Reading mutations in a nanobody against a LuxR family protein

The target is a bacterial regulatory protein of the LuxR family, from Bacillaceae, and the sequence used may be only one domain of it.

Target sequence: MIVQSQIQLRLSQLEQETLMEVANGLCNKDIAKKHHTSQRTIERHLSRIFTKLHVSSRIEAVEKAKQLGLIPEHHML

The binder is a nanobody that starts from this sequence: EVQLVESGGGVVQPGGSLRLSCVASRISLADNAVAWYRQTPGNQRDWLATIDESGTPLYADSVKGRFTVSRDNAKNTVYLQMNSLRPEDTALYYCRDQDENYWGQGTLVTVSS

Predicted structure:
Amino acid sequence: MIVQSQIQLRLSQLEQETLMEVANGLCNKDIAKKHHTSQRTIERHLSRIFTKLHVSSRIEAVEKAKQLGLIPEHHML
Amino acid sequence: EVQLVESGGGVVQPGGSLRLSCVASRISLADNAVAWYRQTPGNQRDWLATIDESGTPLYADSVKGRFTVSRDNAKNTVYLQMNSLRPEDTALYYCRDQDENYWGQGTLVTVSS
């Protein structure tokens, strides 16, 4: 339980925003456009998210983040 | 420590030009997208321009055609050339490293007669 709090504190604001867009179904190109940055920057953010959450895919990242309370559990349709 | 330092701000008349610089230390900008923002009192920071790691620029519609972002990786520096300045361009201008989310302290631009 304490580990979950530290994981939540270690996601940067940019990483958390990126993860929310992934949960909303946006591809890296569209996230980059919305955040006024490059796809390479989004790929680096996702790589750090995957490392911090101990996951290896976008689907796993979203599910883990919902489980930990880092993003809302309801869908973003 | 990582620092981004903006410079080149000042007072100019409408229609004038300024070139802002953003110099980084303890972090290389060469592999990173770097953006320029500006802020007026009581408002959120507005995105203006980004230059990606390949040197490809992106601009907000409000500054497209008047502002040009560029980089000089040998000097670890990103520039914002501002032309045809208007009173509404008066603001505190920041650069931002978008990989690790570092911000500069800002440089003030005042456009008034």

Numbering runs sequentially along each chain, without an antibody numbering scheme. The target's site includes Ser12, His36, Thr37 and Ser38 in loops, and Gln13, Leu14, Arg40, Thr41, Arg44, His45 and Arg48 in helices. All structures and binding outcomes here are computed, and none is measured. Each trial mutates the nanobody and is compared with the baseline, the best design so far.

What happens with lysine in place of Thr50 and isoleucine in place of Glu53, both in CDR2?

Prediction: The pair is strongly disfavored by the calculation. In the baseline, Thr50 rests against the target's His36 and hydrogen-bonds to its backbone, while Glu53 bonds to the target's Ser38 and lies along Arg40. The variant has no reliable placement. Adding positive charge and removing negative charge may suit this arginine-rich site poorly.

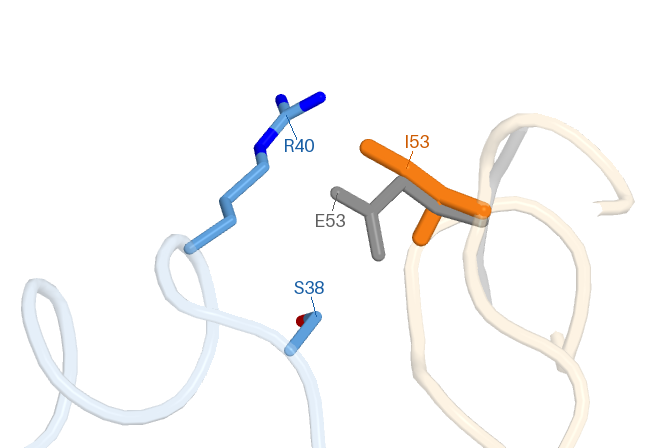
Isoleucine in place of Glu53, overlaid on the earlier pose by target Ser38 and Arg40, with the old side chain gray, the new orange and target residues blue. These views use one predicted model apiece and draw its polar contacts as dashes; the text follows the consensus of the predictions, so the two can differ.

How does threonine in place of Pro57, in CDR2, fare?

Prediction: Computed binding goes up, and this becomes the baseline. Neither residue touches the target consistently. Elsewhere, binder Ala33 now meets target Thr41 and binder Asp52 hydrogen-bonds to target Ser38, while Thr50 loses its packing against target His36. Removing proline's backbone constraint may let the loop settle differently.

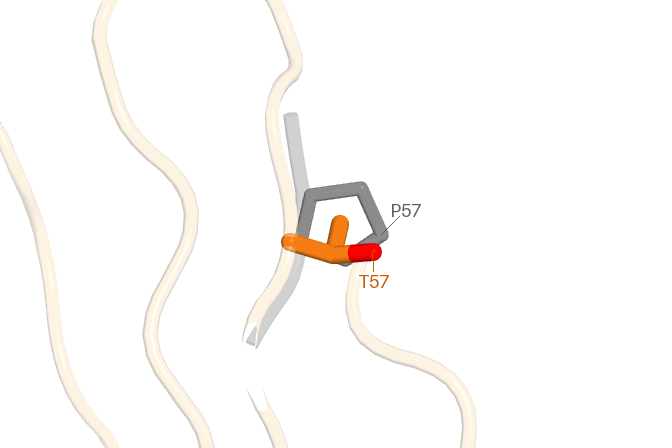
Threonine in place of Pro57, with the old binder overlaid on the new pose and no target residue near enough to draw.

What follows from tyrosine in place of both Asn32 in CDR1 and Asp52 in CDR2?

Prediction: The variant comes out far behind in the prediction. Asn32 only grazes the target's Arg44, whereas Asp52 sits against the target's Ser38 and bonds to it. The new pose is uncertain; two aromatic rings may be too bulky here.

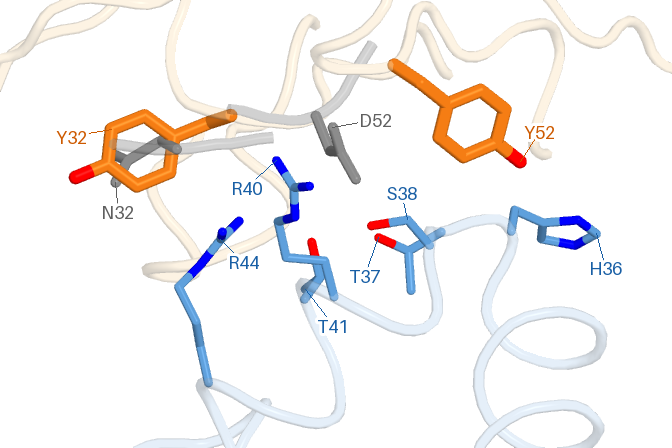
Tyrosines in place of Asn32 and Asp52, near target Ser38, Arg40 and Arg44.

What is the effect of aspartate in place of Ser54, in CDR2?

Prediction: The nanobody is predicted to bind more weakly. Aspartate keeps serine's contact with the target's Arg40 and adds a salt bridge to it. The contacts do not explain the setback, and an added charge pair evidently guarantees nothing.

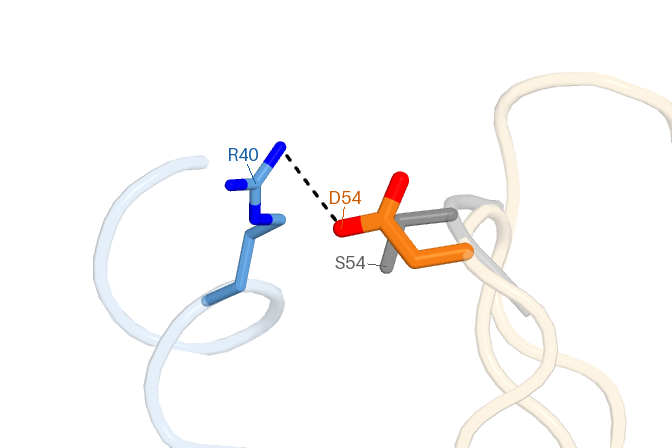
Aspartate in place of Ser54, beside target Arg40.

How does the complex respond to asparagine in place of Thr50?

Prediction: Computed binding goes down sharply. Asparagine retains the hydrogen bond to the target's His36 backbone and adds another to Thr37, but binder Asp52 stops packing against target Ser38. The bonds alone do not account for this; threonine's compact, branched shape may matter.

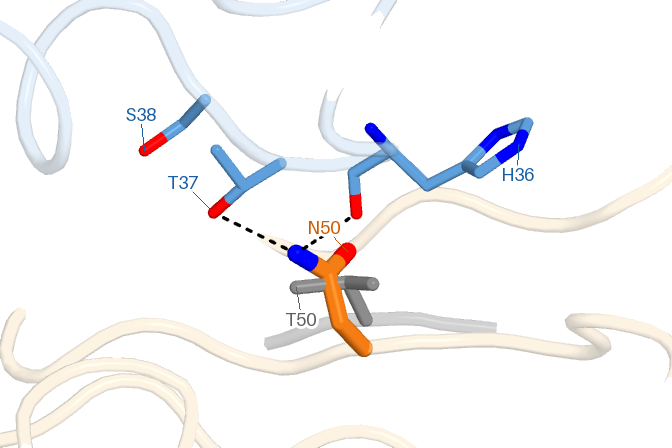
Asparagine in place of Thr50, near target His36, Thr37 and Ser38.

What about serine in place of both Ala33 in CDR1 and Asp52?

Prediction: The pair is favored by the calculation and enters the baseline. Where alanine simply touches the target's Thr41, Ser33 hydrogen-bonds to Thr41 and Ser38. Ser52 gives up aspartate's bond and only brushes target Ser38. Binder Asp31 gains salt bridges to target Arg40 and Arg44, while binder Glu53, Ser54 and Leu58 each lose a contact. A small hydroxyl plausibly suits the target's own hydroxyls, though neither mutation can be credited separately.

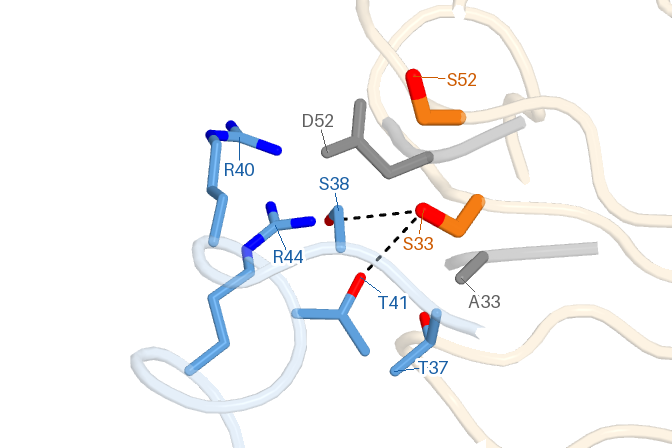
Serines in place of Ala33 and Asp52, near target Ser38, Thr41 and Arg44.

What results from arginine in place of Ser33 and valine in place of Thr50?

Prediction: These mutations are predicted to destabilize the complex greatly. Serine's bonds to the target's Ser38 and Thr41 give way to an uncertain pose. Arginine may crowd that spot, and valine, although shaped like threonine, lacks a hydroxyl to offer the target's His36 backbone.

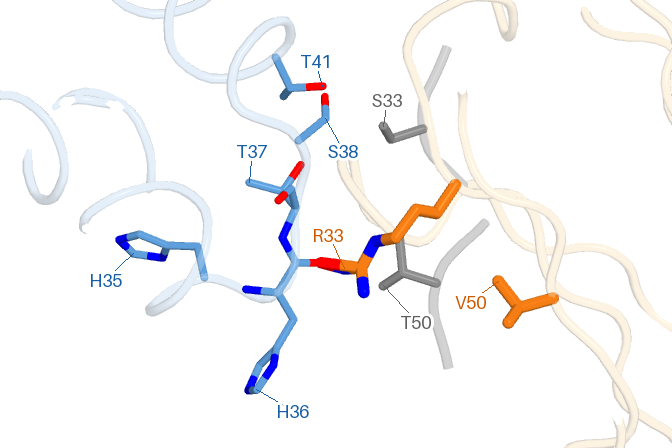
Arginine in place of Ser33 and valine in place of Thr50, near target His36, Ser38 and Thr41.

How does glycine in place of Thr50 compare?

Prediction: It is heavily disfavored by the calculation, and no dependable pose emerges. Glycine removes the side chain beside the target's His36 and loosens the binder's backbone. As the only mutation, it points to Thr50 as an anchor.

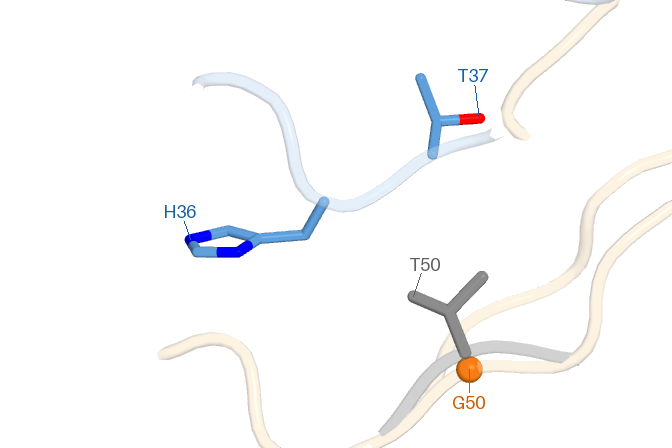
Glycine in place of Thr50, overlaid on the earlier pose near target His36 and Thr37.

What happens with asparagine in place of Ser33 and threonine in place of Gln98, in CDR3?

Prediction: Computed binding goes down steeply. Baseline Gln98 bonds to the target's His36 backbone and Thr37, and through its own backbone to His45. The variant cannot be placed with confidence. Threonine may be too short for those side-chain contacts, or asparagine too large for serine's spot by target Ser38 and Thr41.

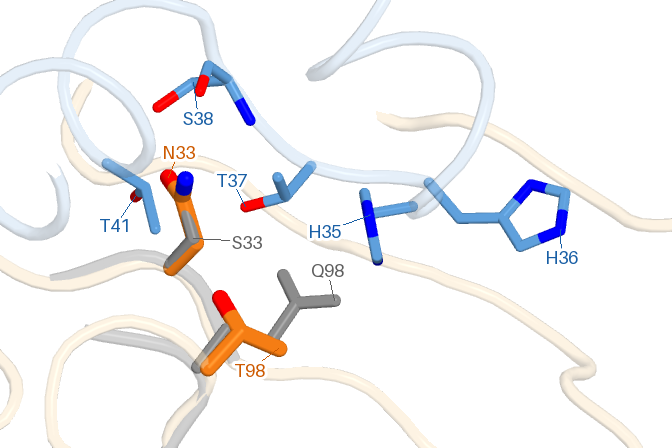
Asparagine in place of Ser33 and threonine in place of Gln98, overlaid on the earlier pose near target His36, Thr37 and Thr41.

What is expected of glycine in place of Ser33 and tyrosine in place of Asp99, in CDR3?

Prediction: The variant is predicted to bind much more weakly. Glycine loses serine's bonds and makes no lasting contact. Asp99 bonds to the target's Thr41 and forms a salt bridge with Arg44; in a shifted pose, tyrosine instead contacts the target's Ser12, Glu15, His45 and Arg48. Binder Asp31 loses its salt bridges too. The new contacts apparently cannot replace the original polar network.

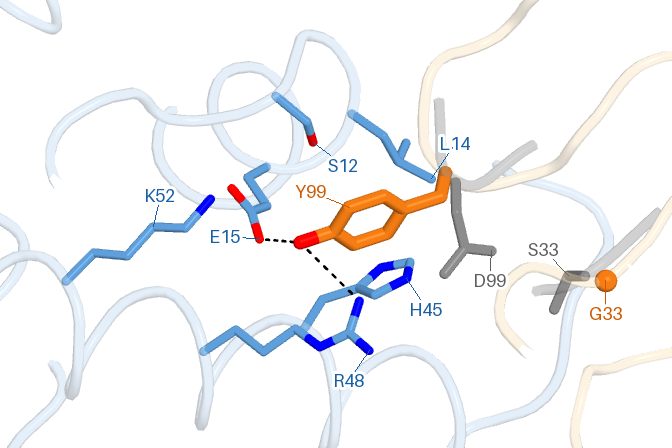
Glycine in place of Ser33 and tyrosine in place of Asp99, with the old binder overlaid on the new pose near target Ser12, Glu15, His45 and Arg48.

How does tyrosine in place of Asn101, in CDR3, fare?

Prediction: It comes out far behind in the prediction. Tyrosine keeps asparagine's contact with the target's Leu14 and also reaches His45. However, binder Asp31 loses its salt bridges and binder Gln98 its bond to target Thr37, suggesting that the ring disturbs the wider fit.

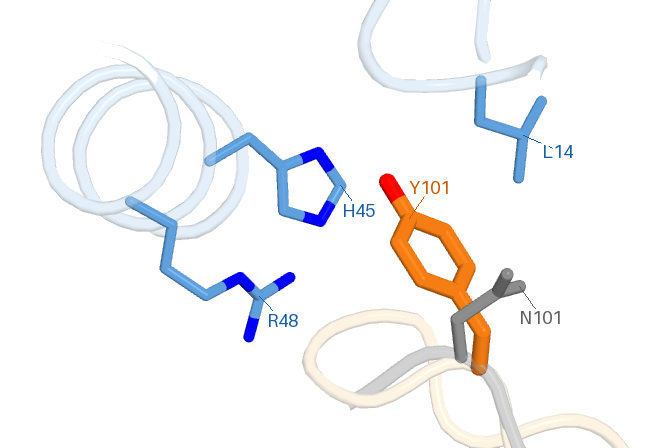
Tyrosine in place of Asn101, near target Leu14, His45 and Arg48.

What follows from valine in place of Ser33 and serine in place of Asp99?

Prediction: The pair is predicted to destabilize the complex severely. Valine lies against the target's Leu14 instead of bonding to Ser38 and Thr41. Ser99 makes backbone bonds with the target's Gln13 and Leu14 but has no charge for Arg44, and binder Asp31 again loses its salt bridges. Either lost side chain could be responsible.

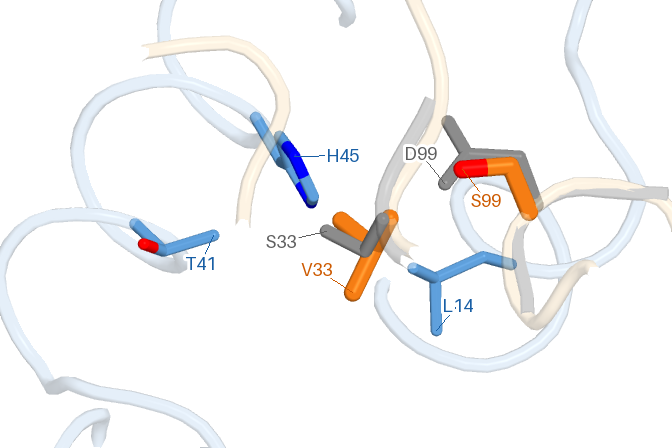
Valine in place of Ser33 and serine in place of Asp99, with the old binder overlaid on the new pose near target Leu14, Thr41 and His45.

What about asparagine in place of Thr50 with lysine in place of Glu100, in CDR3?

Prediction: The calculation strongly disfavors this combination and finds no trustworthy pose. Glu100 forms a salt bridge with the target's Arg48, which lysine would tend to repel. Yet Asn50 is already costly alone, so the charge reversal's share is unknown.

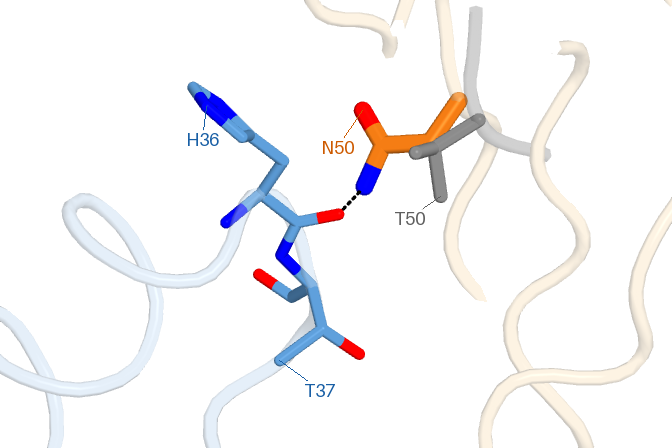
Asparagine in place of Thr50, near target His36 and Thr37.

What results from asparagine in place of Gln98 and leucine in place of Glu100?

Prediction: Computed binding goes down. The shorter Asn98 keeps contact with the target's Thr37 and His45 but misses the His36 backbone. Leucine forfeits the salt bridge to target Arg48 with nothing steady in return, a plausible cost. Binder Ser33 also trades target Ser38 for Thr37, and Asp31 loses its salt bridges.

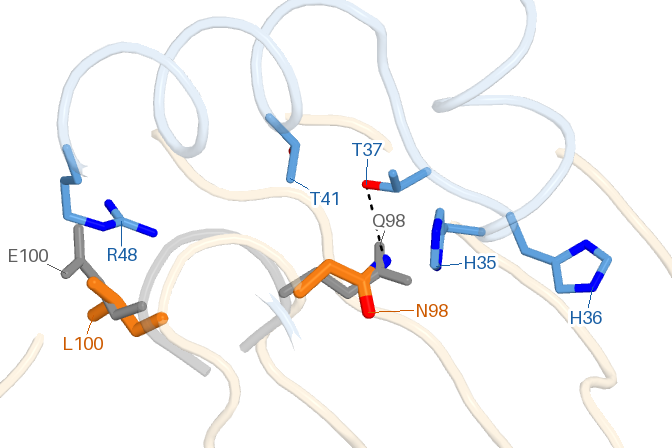
Asparagine in place of Gln98 and leucine in place of Glu100, near target His36, Thr37 and Arg48.

How do isoleucine in place of Ser33 and glutamate in place of Thr50 compare?

Prediction: The variant is predicted to bind far more weakly. The pose shifts, with Ile33 against the target's Arg44 and Glu50 leaving target His36 to bond with Ser38 and pair with Arg40. Binder framework residues Tyr37 and Gln44 now reach target His36, but Asp31 loses its salt bridges. The rearranged interface seems a poor substitute.

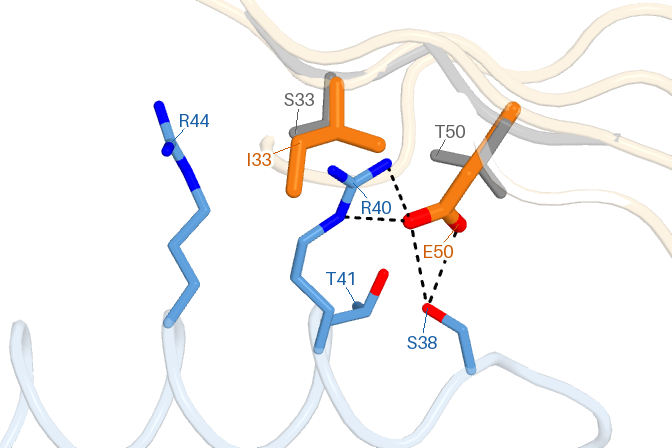
Isoleucine in place of Ser33 and glutamate in place of Thr50, with the old binder overlaid on the new pose near target Ser38, Arg40 and Arg44.

What is the effect of leucine in place of Ser33?

Prediction: It comes out behind in the prediction. Serine's bonds to the target's Ser38 and Thr41 disappear, and leucine nestles against the target's Leu14, Thr37 and His45 in a different pose. This lone mutation suggests that the original pose accommodates a bulky nonpolar side chain poorly here.

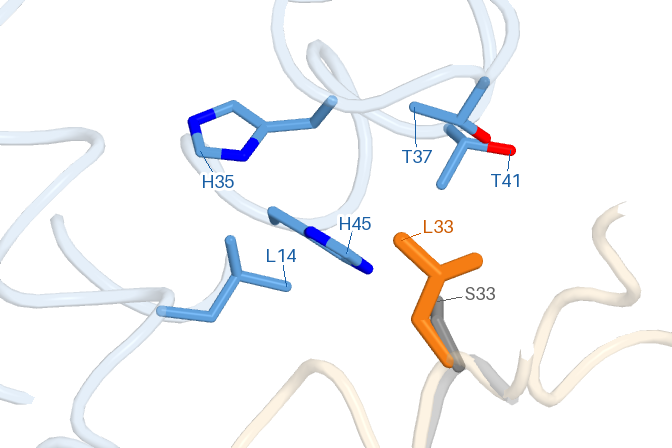
Leucine in place of Ser33, with the old binder overlaid on the new pose near target Leu14, Thr37 and His45.

What happens with leucine in place of Gln98 and aspartate in place of Asn101?

Prediction: The pair is predicted to stabilize the complex and becomes the baseline. Leu98 exchanges glutamine's bonds to the target's His36 and Thr37 for nonpolar contact with Leu14, keeping its backbone bond to His45. Asp101 still touches target Leu14, adds Ser12, and hydrogen-bonds to the Gln13 and Leu14 backbone, plausibly capping the start of that helix. Binder Ser33 gains a bond to target Thr37, and Thr50 and Leu58 settle against target His36. Binder Asp31 loses its salt bridges, so they appear dispensable, and Asp99 loses its backbone bond to target His45. Neither mutation is tested alone.

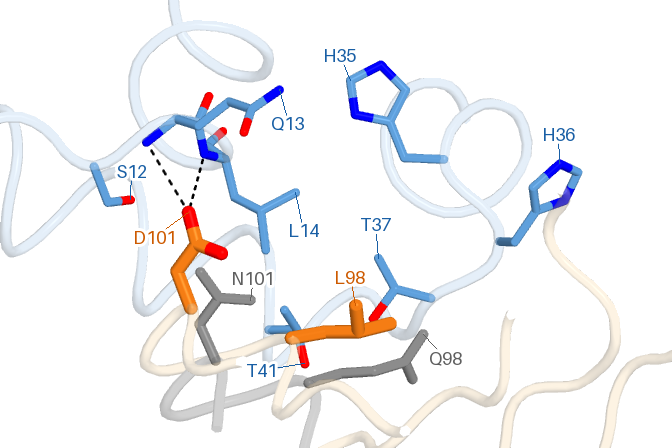
Leucine in place of Gln98 and aspartate in place of Asn101, near target Ser12, Gln13, Leu14 and Thr37.

This design is the best overall, carrying Ser33, Ser52, Thr57, Leu98 and Asp101. It is predicted to bind much more tightly than the start, with a confidently modelled interface.

Final sequence: EVQLVESGGGVVQPGGSLRLSCVASRISLADNSVAWYRQTPGNQRDWLATISESGTTLYADSVKGRFTVSRDNAKNTVYLQMNSLRPEDTALYYCRDLDEDYWGQGTLVTVSS

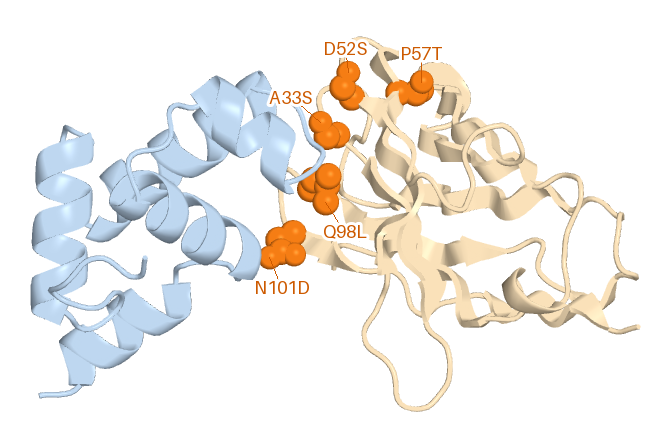
The final complex, with the target pale blue, the binder pale orange and side chains that differ from the start as orange spheres.

The predictions favor a binder with small hydroxyl-bearing residues facing the target's stretch from His36 to Thr41. Binder Ser33 bonds to target Thr37, Ser38 and Thr41, while Thr50 holds target His36, supported by Trp47 and Leu58. They also favor keeping well-placed acids: Asp99 and Glu100 against target Arg44 and Arg48, and Glu53 by target Ser38 and Arg40. Near target Leu14, they favor the combination of nonpolar Leu98 and an Asp101 that accepts backbone hydrogen bonds. Away from direct contact, threonine is preferred to proline at binder position 57.

The calculations argue against replacing Thr50, enlarging Ser33, or putting tyrosine at binder position 101. Variants that remove the acids at 53, 99 or 100 or add positive charge also fall behind, although each carries a second mutation. Finally, Asn50 and Asp54 each add a bond yet lower computed binding, so the overall fit appears to matter more than any extra contact.